# Designing a minibinder for a Flavobacteriales histidine phosphatase family protein

Target sequence: MRLKMVVVLSFHCRLFCATLPPMKRLFIVRHGKAQPQSGGSDFDRPLSPQGEADAHTLGQWTAEARQPGAPLCVSPSVRTTSTAQCLVDVWGEPSSHIQLEEQAYLASDRAWLGWINAWPDAHDTGWIVGHNPGLSELVERLTDQPIWLPTCGLAEITLHVDAWAEAFAGTGRLRGLFTPKSAMKP

Starting binder sequence: MKYNIRFRNRKEEVIEEIKDVDADSDEESLVKLAKESLKKGLKKYGKDLLGVNIRDESGQIVAARVAKER

Here is the predicted structure of the unmutated complex.
């Protein structure tokens, strides 16, 4: 496995260098497709069967990127909580790793950034699960890339910062925009 | 290689862009350019400076630095 060892050594070279490898990786997830509102509140709309399947698939594709115990900050609505539950089920993590942010229901990009700025630096990755337009606006704020995050879509951002507290406008590189459907296209 | 340097204020508005700056493309050189640019920006904009980023010819951010006294 020479190619695999070369890639691992290149990755570990960042970790073992005297220079700091200061990048943080932010994963921004929009909840899976939800059922239409039908007499209940928007907060309580459950995932559709397709939304559940998509969240499960997203969990499968992201399991290798997940650092267990890293922040997983989630809006408290049913559809966002259910999406996060699908992810942790696939990742093999307990539901207690889901950190509900009570004020994150339909939160703005600035609000999300405020919570991200408070994350502990012990982990190089962090995850949020929320709603549009706030999540799409957050991606644009961090990366200067105007995008629209589809349901069960994932934006992966590499932040060129030493600490989560330094994540601000224009500090991130958009690595990709993924959905279960778009990831199946080459 | 050519890079563009953007400066942002604390309202997150772009307040200056310097285009076509030569630098080596390795990570250490781009981080150094970002640090030097931040230092110059702090002299010019003081406490109003949020930070700087370095963008390649495709528009991708390849380095950034944020002012520590926010």
């Amino acid at each position: 496995m020479r190619l695999k060892m070369v890639v691992v050594l290149s990755f570990h070279c960042r970790l073992f260098c005297a220079t700091l490898p200061p990048m943080k990786r932010l994963f921004i997830v929009r909840h899976g497709k939800a059922q239409p509102q039908s007499g209940g509140s928007d907060f309580d709309r459950p995932l559709s069967p397709q939304g559940e399947a998509d969240a499960h698939t997203l969990g499968q594709w992201t399991a290798e990127a997940r650092q267990p115990g890293a922040p997983l900050c989630v809006s408290p609505s049913v559809r966002t909580t259910s999406t996060a539950q699908c992810l942790v089920d696939v990742w093999g993590e307990p539901s207690s790793h889901i950190q509900l942010e009570e004020q994150a229901y339909l939160a703005s990009d600035r609000a999300w950034l405020g919570w991200i700025n408070a994350w502990p630096d012990a982990h190089d990755t962090g995850w949020i699960v929320g709603h549009n337009p706030g999540l799409s606006e957050l991606v644009e704020r961090l990366t200067d890339q105007p995008i629209w995050l589809p349901t069960c879509g994932l934006a992966e951002i590499t932040l060129h910062v030493d600490a989560w507290a330094e994540a601000f406008a224009g500090t991130g590189r958009l690595r990709g925009l993924f959905t279960p459907k778009s990831a199946m296209k080459p | 290689m050519k890079y563009n340097i953007r400066f942002r204020n604390r309202k997150e508005e772009v307040i200056e862009e310097i285009k076509d700056v030569d630098a080596d493309s390795d990570e250490e050189s781009l981080v150094k350019l970002a640090k030097e640019s931040l230092k110059k920006g702090l002299k010019k904009y003081g406490k109003d400076l949020l930070g700087v980023n370095i963008r390649d010819e495709s528009g991708q951010i390849v380095a950034a630095r944020v002012a520590k006294e926010r």

All structures and binding outcomes here come from computation, not measurement.

## Candidate 1

Problem: Could Glu12Pro tighten the hold of the incumbent, the best binder so far?

Solution: No, a looser hold is predicted. This loop glutamate forms a salt bridge with target Arg141 and packs against Ala169. Proline removes the charge and constrains the backbone, which may explain why no reliable pose emerges.

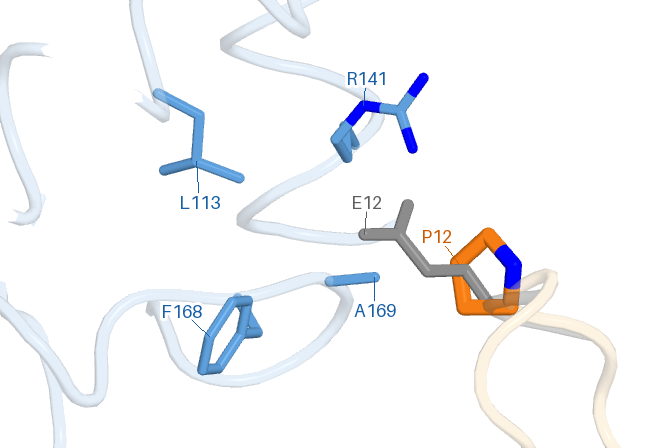
Glu12Pro overlaid on the incumbent's pose near Arg141 and Ala169, with the old side chain gray, the new orange and target residues blue. In every panel, a dashed line is a polar contact in that particular model; the discussion ignores those that don't recur across predictions.

## Candidate 2

Problem: What is the net effect of Arg8Phe?

Solution: A predicted loss in binding. On the first strand, arginine pairs with target Asp144 and touches Ala169. Phenylalanine leaves the pose uncertain, perhaps because this incumbent depends on that charge pair.

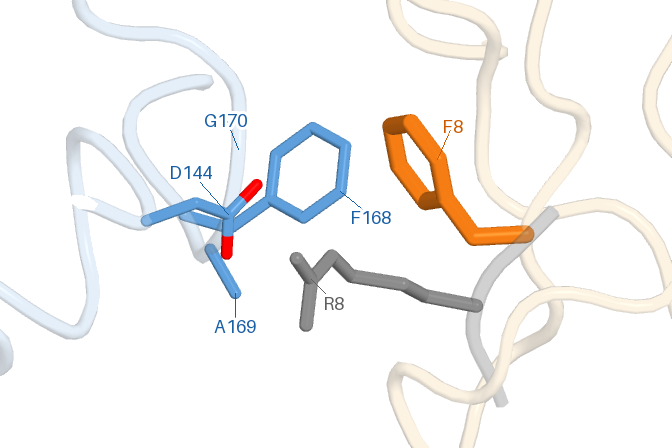
Arg8Phe near target Asp144, Phe168 and Ala169.

## Candidate 3

Problem: Does Arg65Glu at least match the incumbent?

Solution: No, its computed binding falls short, with no dependable pose. This fourth-strand arginine only grazes target His160, so its contacts do not explain the loss.

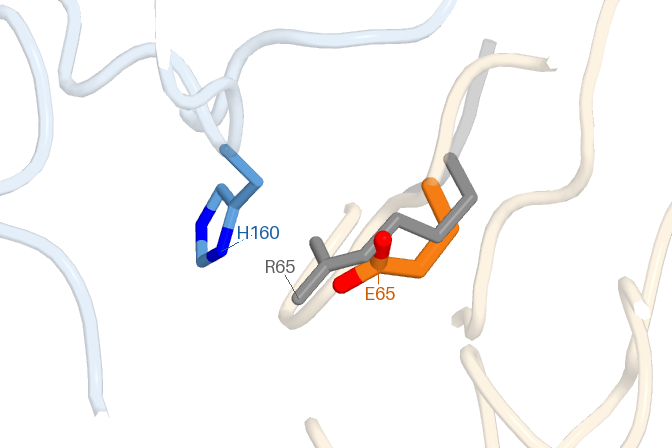
Arg65Glu beside target His160.

## Candidate 4

Problem: Could Arg55Lys strengthen the binder's grip?

Solution: Yes, the modelled grip is tighter. Lysine preserves this third-strand position's salt bridge with target Asp144, while binder Ala64 gains packing against target His160. The slimmer cation may let the surfaces settle together. This candidate becomes the incumbent.

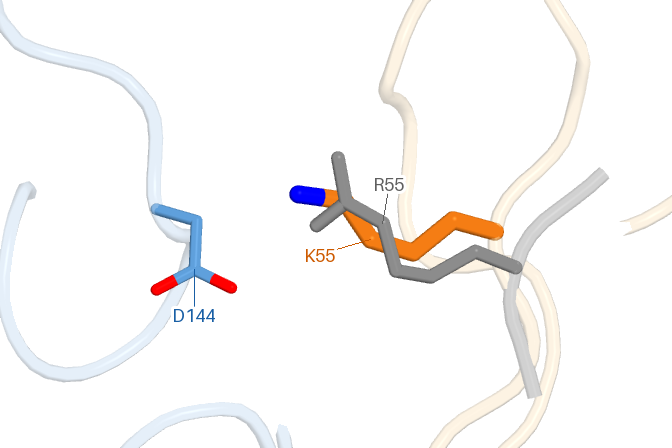
Arg55Lys beside target Asp144.

## Candidate 5

Problem: How does Lys68Glu change binding overall?

Solution: A large loss is predicted. The loop lysine bridges to target Asp162 and Glu166. Glutamate probably turns that attraction into repulsion, and the pose becomes unreliable.

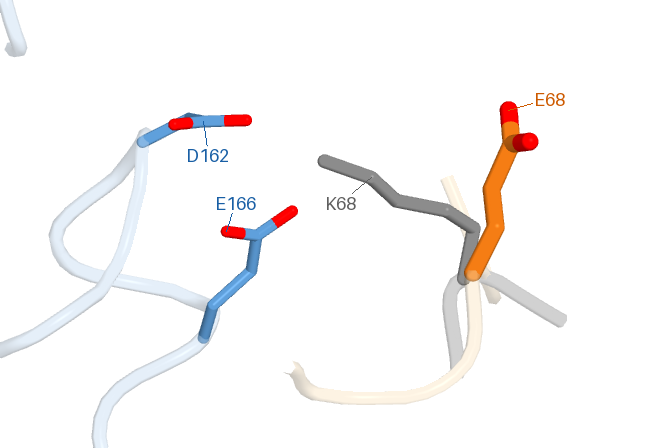
Lys68Glu overlaid on the incumbent's pose near target Asp162 and Glu166.

## Candidate 6

Problem: Is Val66Phe at least as good as the incumbent?

Solution: No, predicted binding falls far short. The fourth-strand valine rests against target Glu166 and Phe168. An aromatic ring may be too bulky there, and no convincing pose is found.

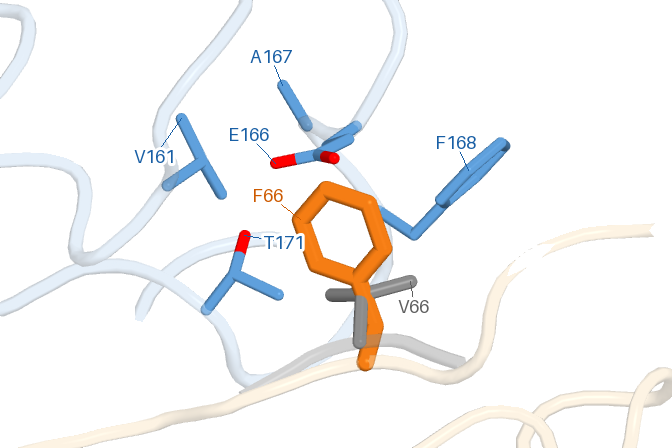
Val66Phe overlaid on the incumbent's pose near target Glu166 and Phe168.

## Candidate 7

Problem: Could Leu50Lys give a firmer hold?

Solution: Yes, a much firmer one is predicted. Like leucine, lysine packs from the third strand against target Phe168, offering a hydrocarbon stem but adding a charged tip. Elsewhere, binder Glu12 gains contact with that ring, and binder Arg65 pairs with target Asp162. The benefit may therefore be partly indirect. This is the new incumbent.

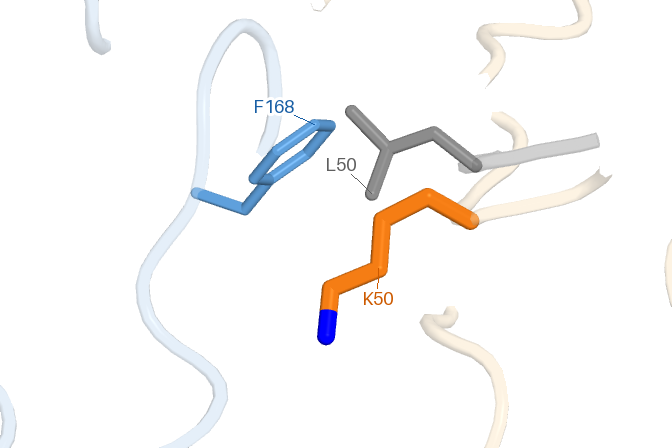
Leu50Lys beside target Phe168.

## Candidate 8

Problem: What net effect does Ala63Thr have?

Solution: Computed binding drops sharply, and the pose is doubtful. This fourth-strand alanine only brushes target His160. Branched threonine might crowd its surroundings, but the contacts give no clear cause.

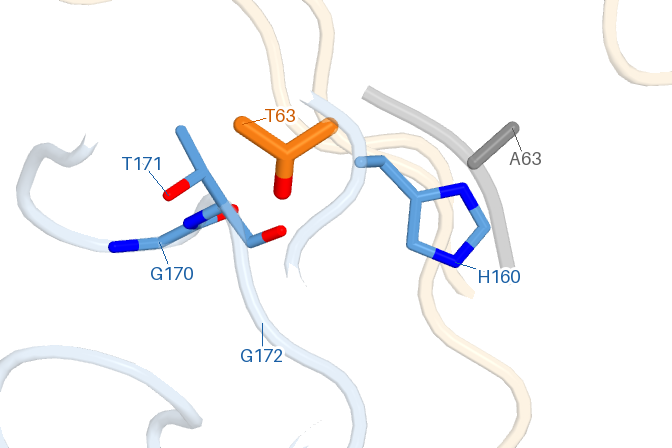
Ala63Thr overlaid on the incumbent's pose near target His160 and Thr171.

## Candidate 9

Problem: Does Glu12Phe meet the incumbent's standard?

Solution: No, it is predicted to bind far more weakly. Phenylalanine keeps glutamate's packing against target Arg141, Phe168 and Ala169 and adds Arg110, while binder Ile61 gains a backbone hydrogen bond to target His160. However, the Arg141 salt bridge disappears, as does binder Arg65's bridge to target Asp162. Together with the proline result, this suggests that position 12 needs its charge.

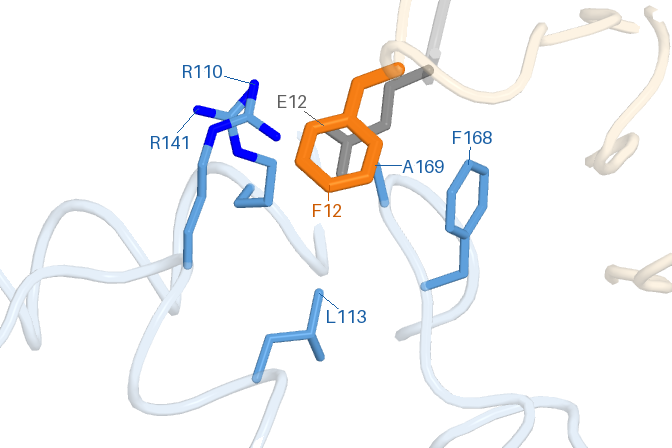
Glu12Phe among target Arg110, Arg141, Phe168 and Ala169.

## Candidate 10

Problem: Could Lys50Gln tighten the hold?

Solution: No, the modelled hold loosens. Glutamine still touches target Phe168, but binder Arg65 loses target Asp162. Since leucine also trails lysine, positive charge may matter here beyond simple contact with the ring.

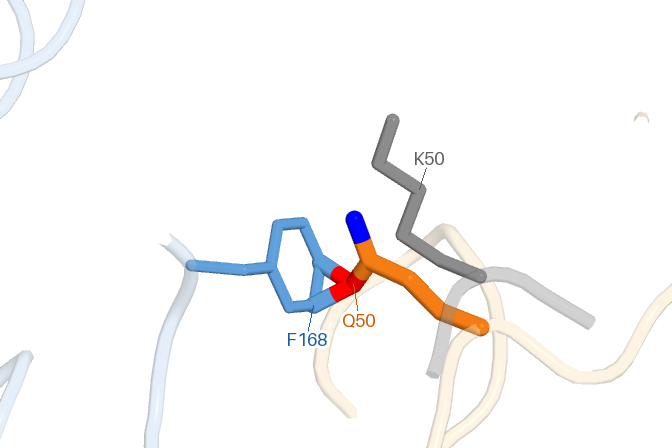
Lys50Gln beside target Phe168.

## Candidate 11

Problem: What does Ala64Gln do to binding overall?

Solution: It brings a large predicted loss. Alanine's methyl group lies against target Thr171 from the fourth strand. The longer, polar glutamine probably lacks room and yields no trustworthy pose.

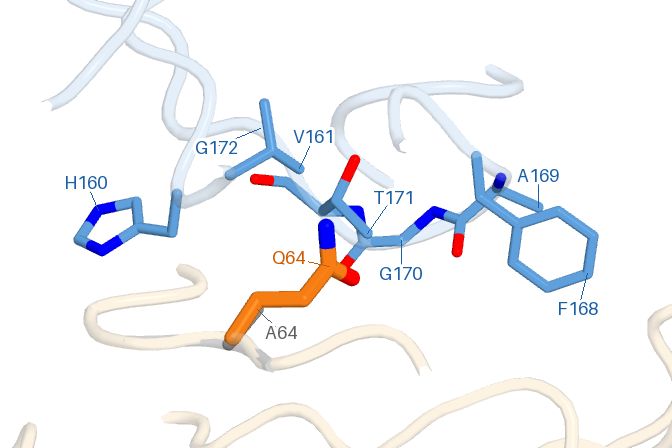
Ala64Gln overlaid on the incumbent's pose near target His160 and Thr171.

## Candidate 12

Problem: Does Ala64Met clear the bar set by the incumbent?

Solution: No, computed binding is far weaker, again without a credible pose. Hydrophobic methionine also loses to alanine beside target Thr171, suggesting that size is the obstacle rather than polarity.

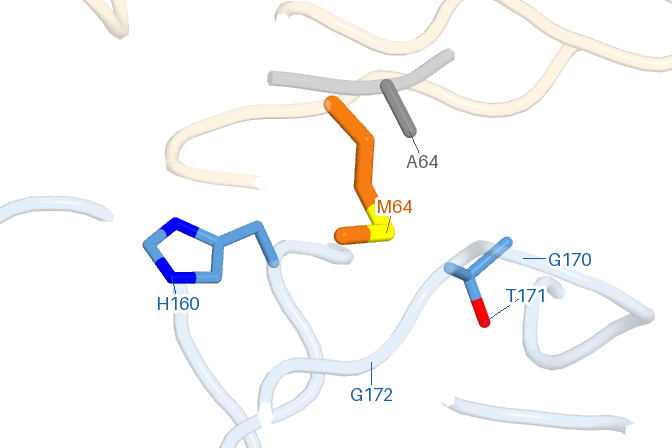
Ala64Met near target His160 and Thr171.

## Candidate 13

Problem: Could Ile61Glu improve the grip?

Solution: No, a much looser grip is expected. This loop isoleucine nestles against target Thr143, Asp144, Gly170 and Gly172. Glutamate would likely bury a negative charge beside Asp144, and the pose becomes uncertain.

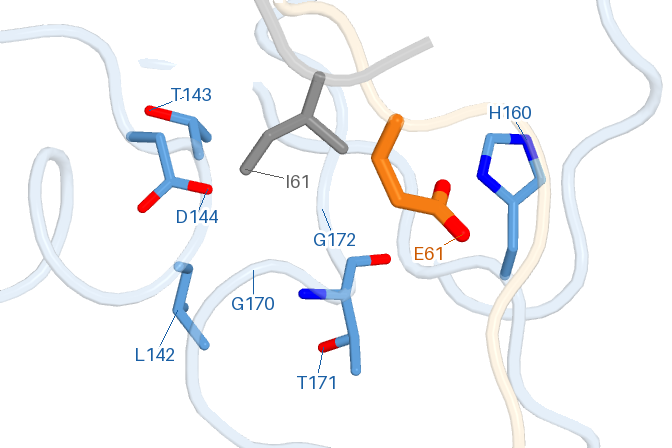
Ile61Glu among target Thr143, Asp144, Gly170 and Gly172.

## Candidate 14

Problem: What is the net effect of Arg65Glu on the present incumbent?

Solution: A predicted loss in binding. Arginine now pairs with target Asp162, whereas glutamate makes no lasting target contact. The broken bridge may contribute, but this substitution also lost before that bridge existed, so a broader preference for positive charge is plausible.

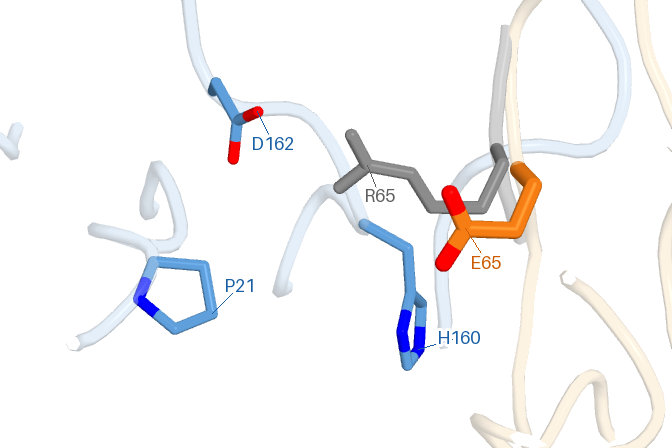
Arg65Glu near target His160 and Asp162.

## Candidate 15

Problem: Does Gln60Phe bind at least as well as the incumbent?

Solution: No, it falls short in the prediction. The loop glutamine skims target Gln145, Arg173 and Leu174, while phenylalanine packs against Gln145. That added packing does not explain the loss, though a ring may suit this largely polar site poorly.

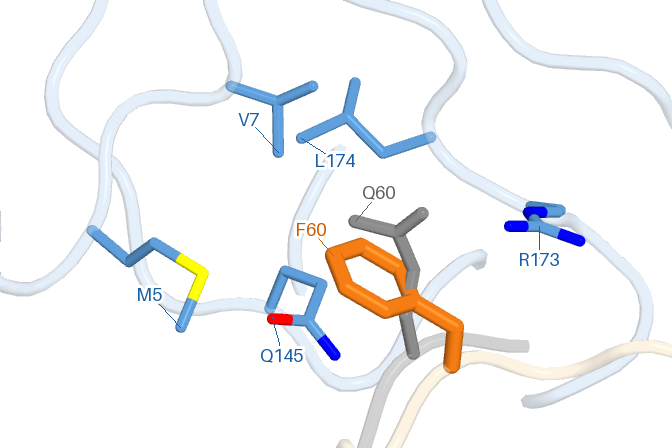
Gln60Phe near target Gln145, Arg173 and Leu174.

## Candidate 16

Problem: Could Arg8Phe tighten the present incumbent's hold?

Solution: Yes, a tighter hold is predicted. Phenylalanine gives up arginine's bridge to target Asp144 but keeps its packing against Phe168. Binder Glu27 gains a salt bridge to target Arg175, binder Val62 packs against target Arg173, and binder Ala64 forms a backbone hydrogen bond to target His160.

The same substitution lost in candidate 2. With Lys50 and Lys55 now in the binder, the arginine's charge may be dispensable, though neither lysine's part is isolated. This candidate becomes the incumbent.

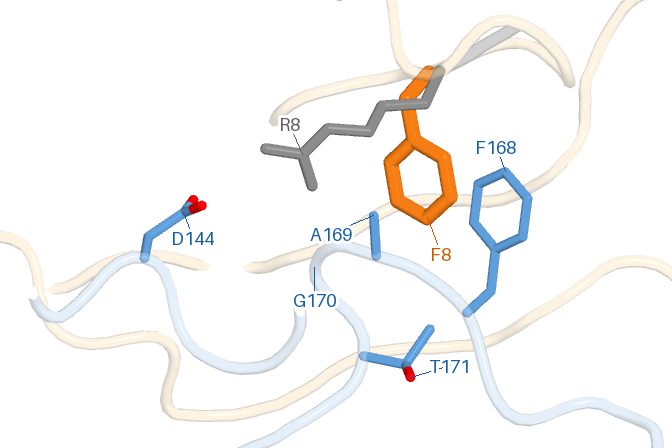
Arg8Phe near target Asp144 and Phe168.

## Candidate 17

Problem: What is the overall effect of Val62Ala?

Solution: A large loss in computed binding. The fourth-strand valine packs against target Arg173, whereas alanine scarcely reaches it or His160. Arg173 instead forms a salt bridge with binder Asp56, packs against binder Gln60 and hydrogen-bonds to binder Ile61's backbone. Meanwhile, Ile61 loses its packing against target Asp144, and binder Ala64 loses its hydrogen bond to target His160. Valine's bulk probably keeps this strand seated.

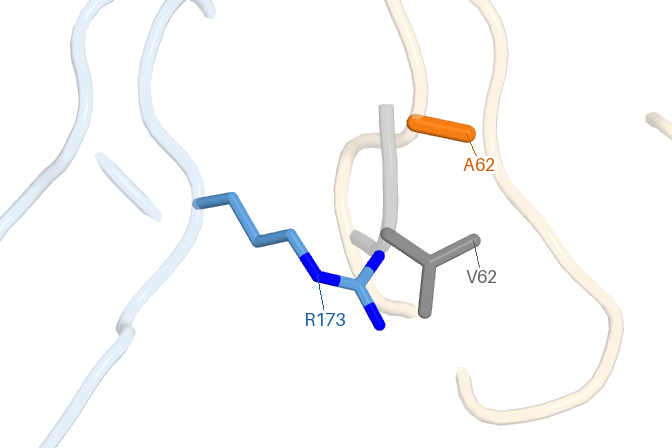
Val62Ala beside target Arg173.

## The best design

Candidate 16 is the overall best, carrying Arg8Phe, Leu50Lys and Arg55Lys. It is predicted to bind far better than the starting design, with a confidently modelled interface.

Final binder sequence: MKYNIRFFNRKEEVIEEIKDVDADSDEESLVKLAKESLKKGLKKYGKDLKGVNIKDESGQIVAARVAKER

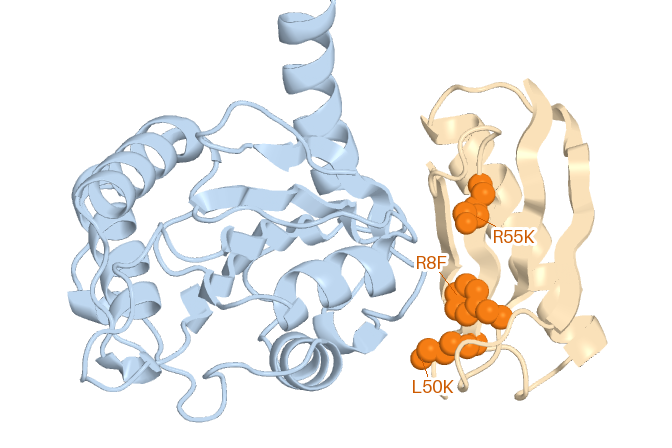
The final complex, with the target pale blue, the binder pale orange and substituted side chains as orange spheres.

## What this target wants

The predictions favor a close-fitting center on the binder. Hydrophobic Ile61 covers the target's Thr143, Asp144, Gly170 and Gly172, while Val62 rests on its Arg173. Small Ala64 fits against target His160 and Thr171. Alanine is also preferred at binder position 63 and valine at 66, although Val66 makes no clear target contact in the final model.

Around this center, they favor complementary charges. The binder's Arg6 and Lys55 meet target Asp144, its Arg65 meets Asp162, and its Lys68 meets Asp162 and Glu166. Its Glu12 pairs with target Arg110 and Arg141, and its Glu27 with Arg175. Target Phe168 is best served by Lys50 and, with both lysine substitutions present, Phe8. Binder Asn53, Gly59 and Gln60 add hydrogen bonds to target Gly170, Gln145 and Leu174, respectively.

The predictions argue against acids at binder positions 61, 65 and 68, extra bulk at 63, 64 and 66, shrinking Val62, a ring at 60, and removing the charge at 12 or 50. Extra contacts alone do not ensure better predicted binding, and a substitution's value can change with the rest of the binder.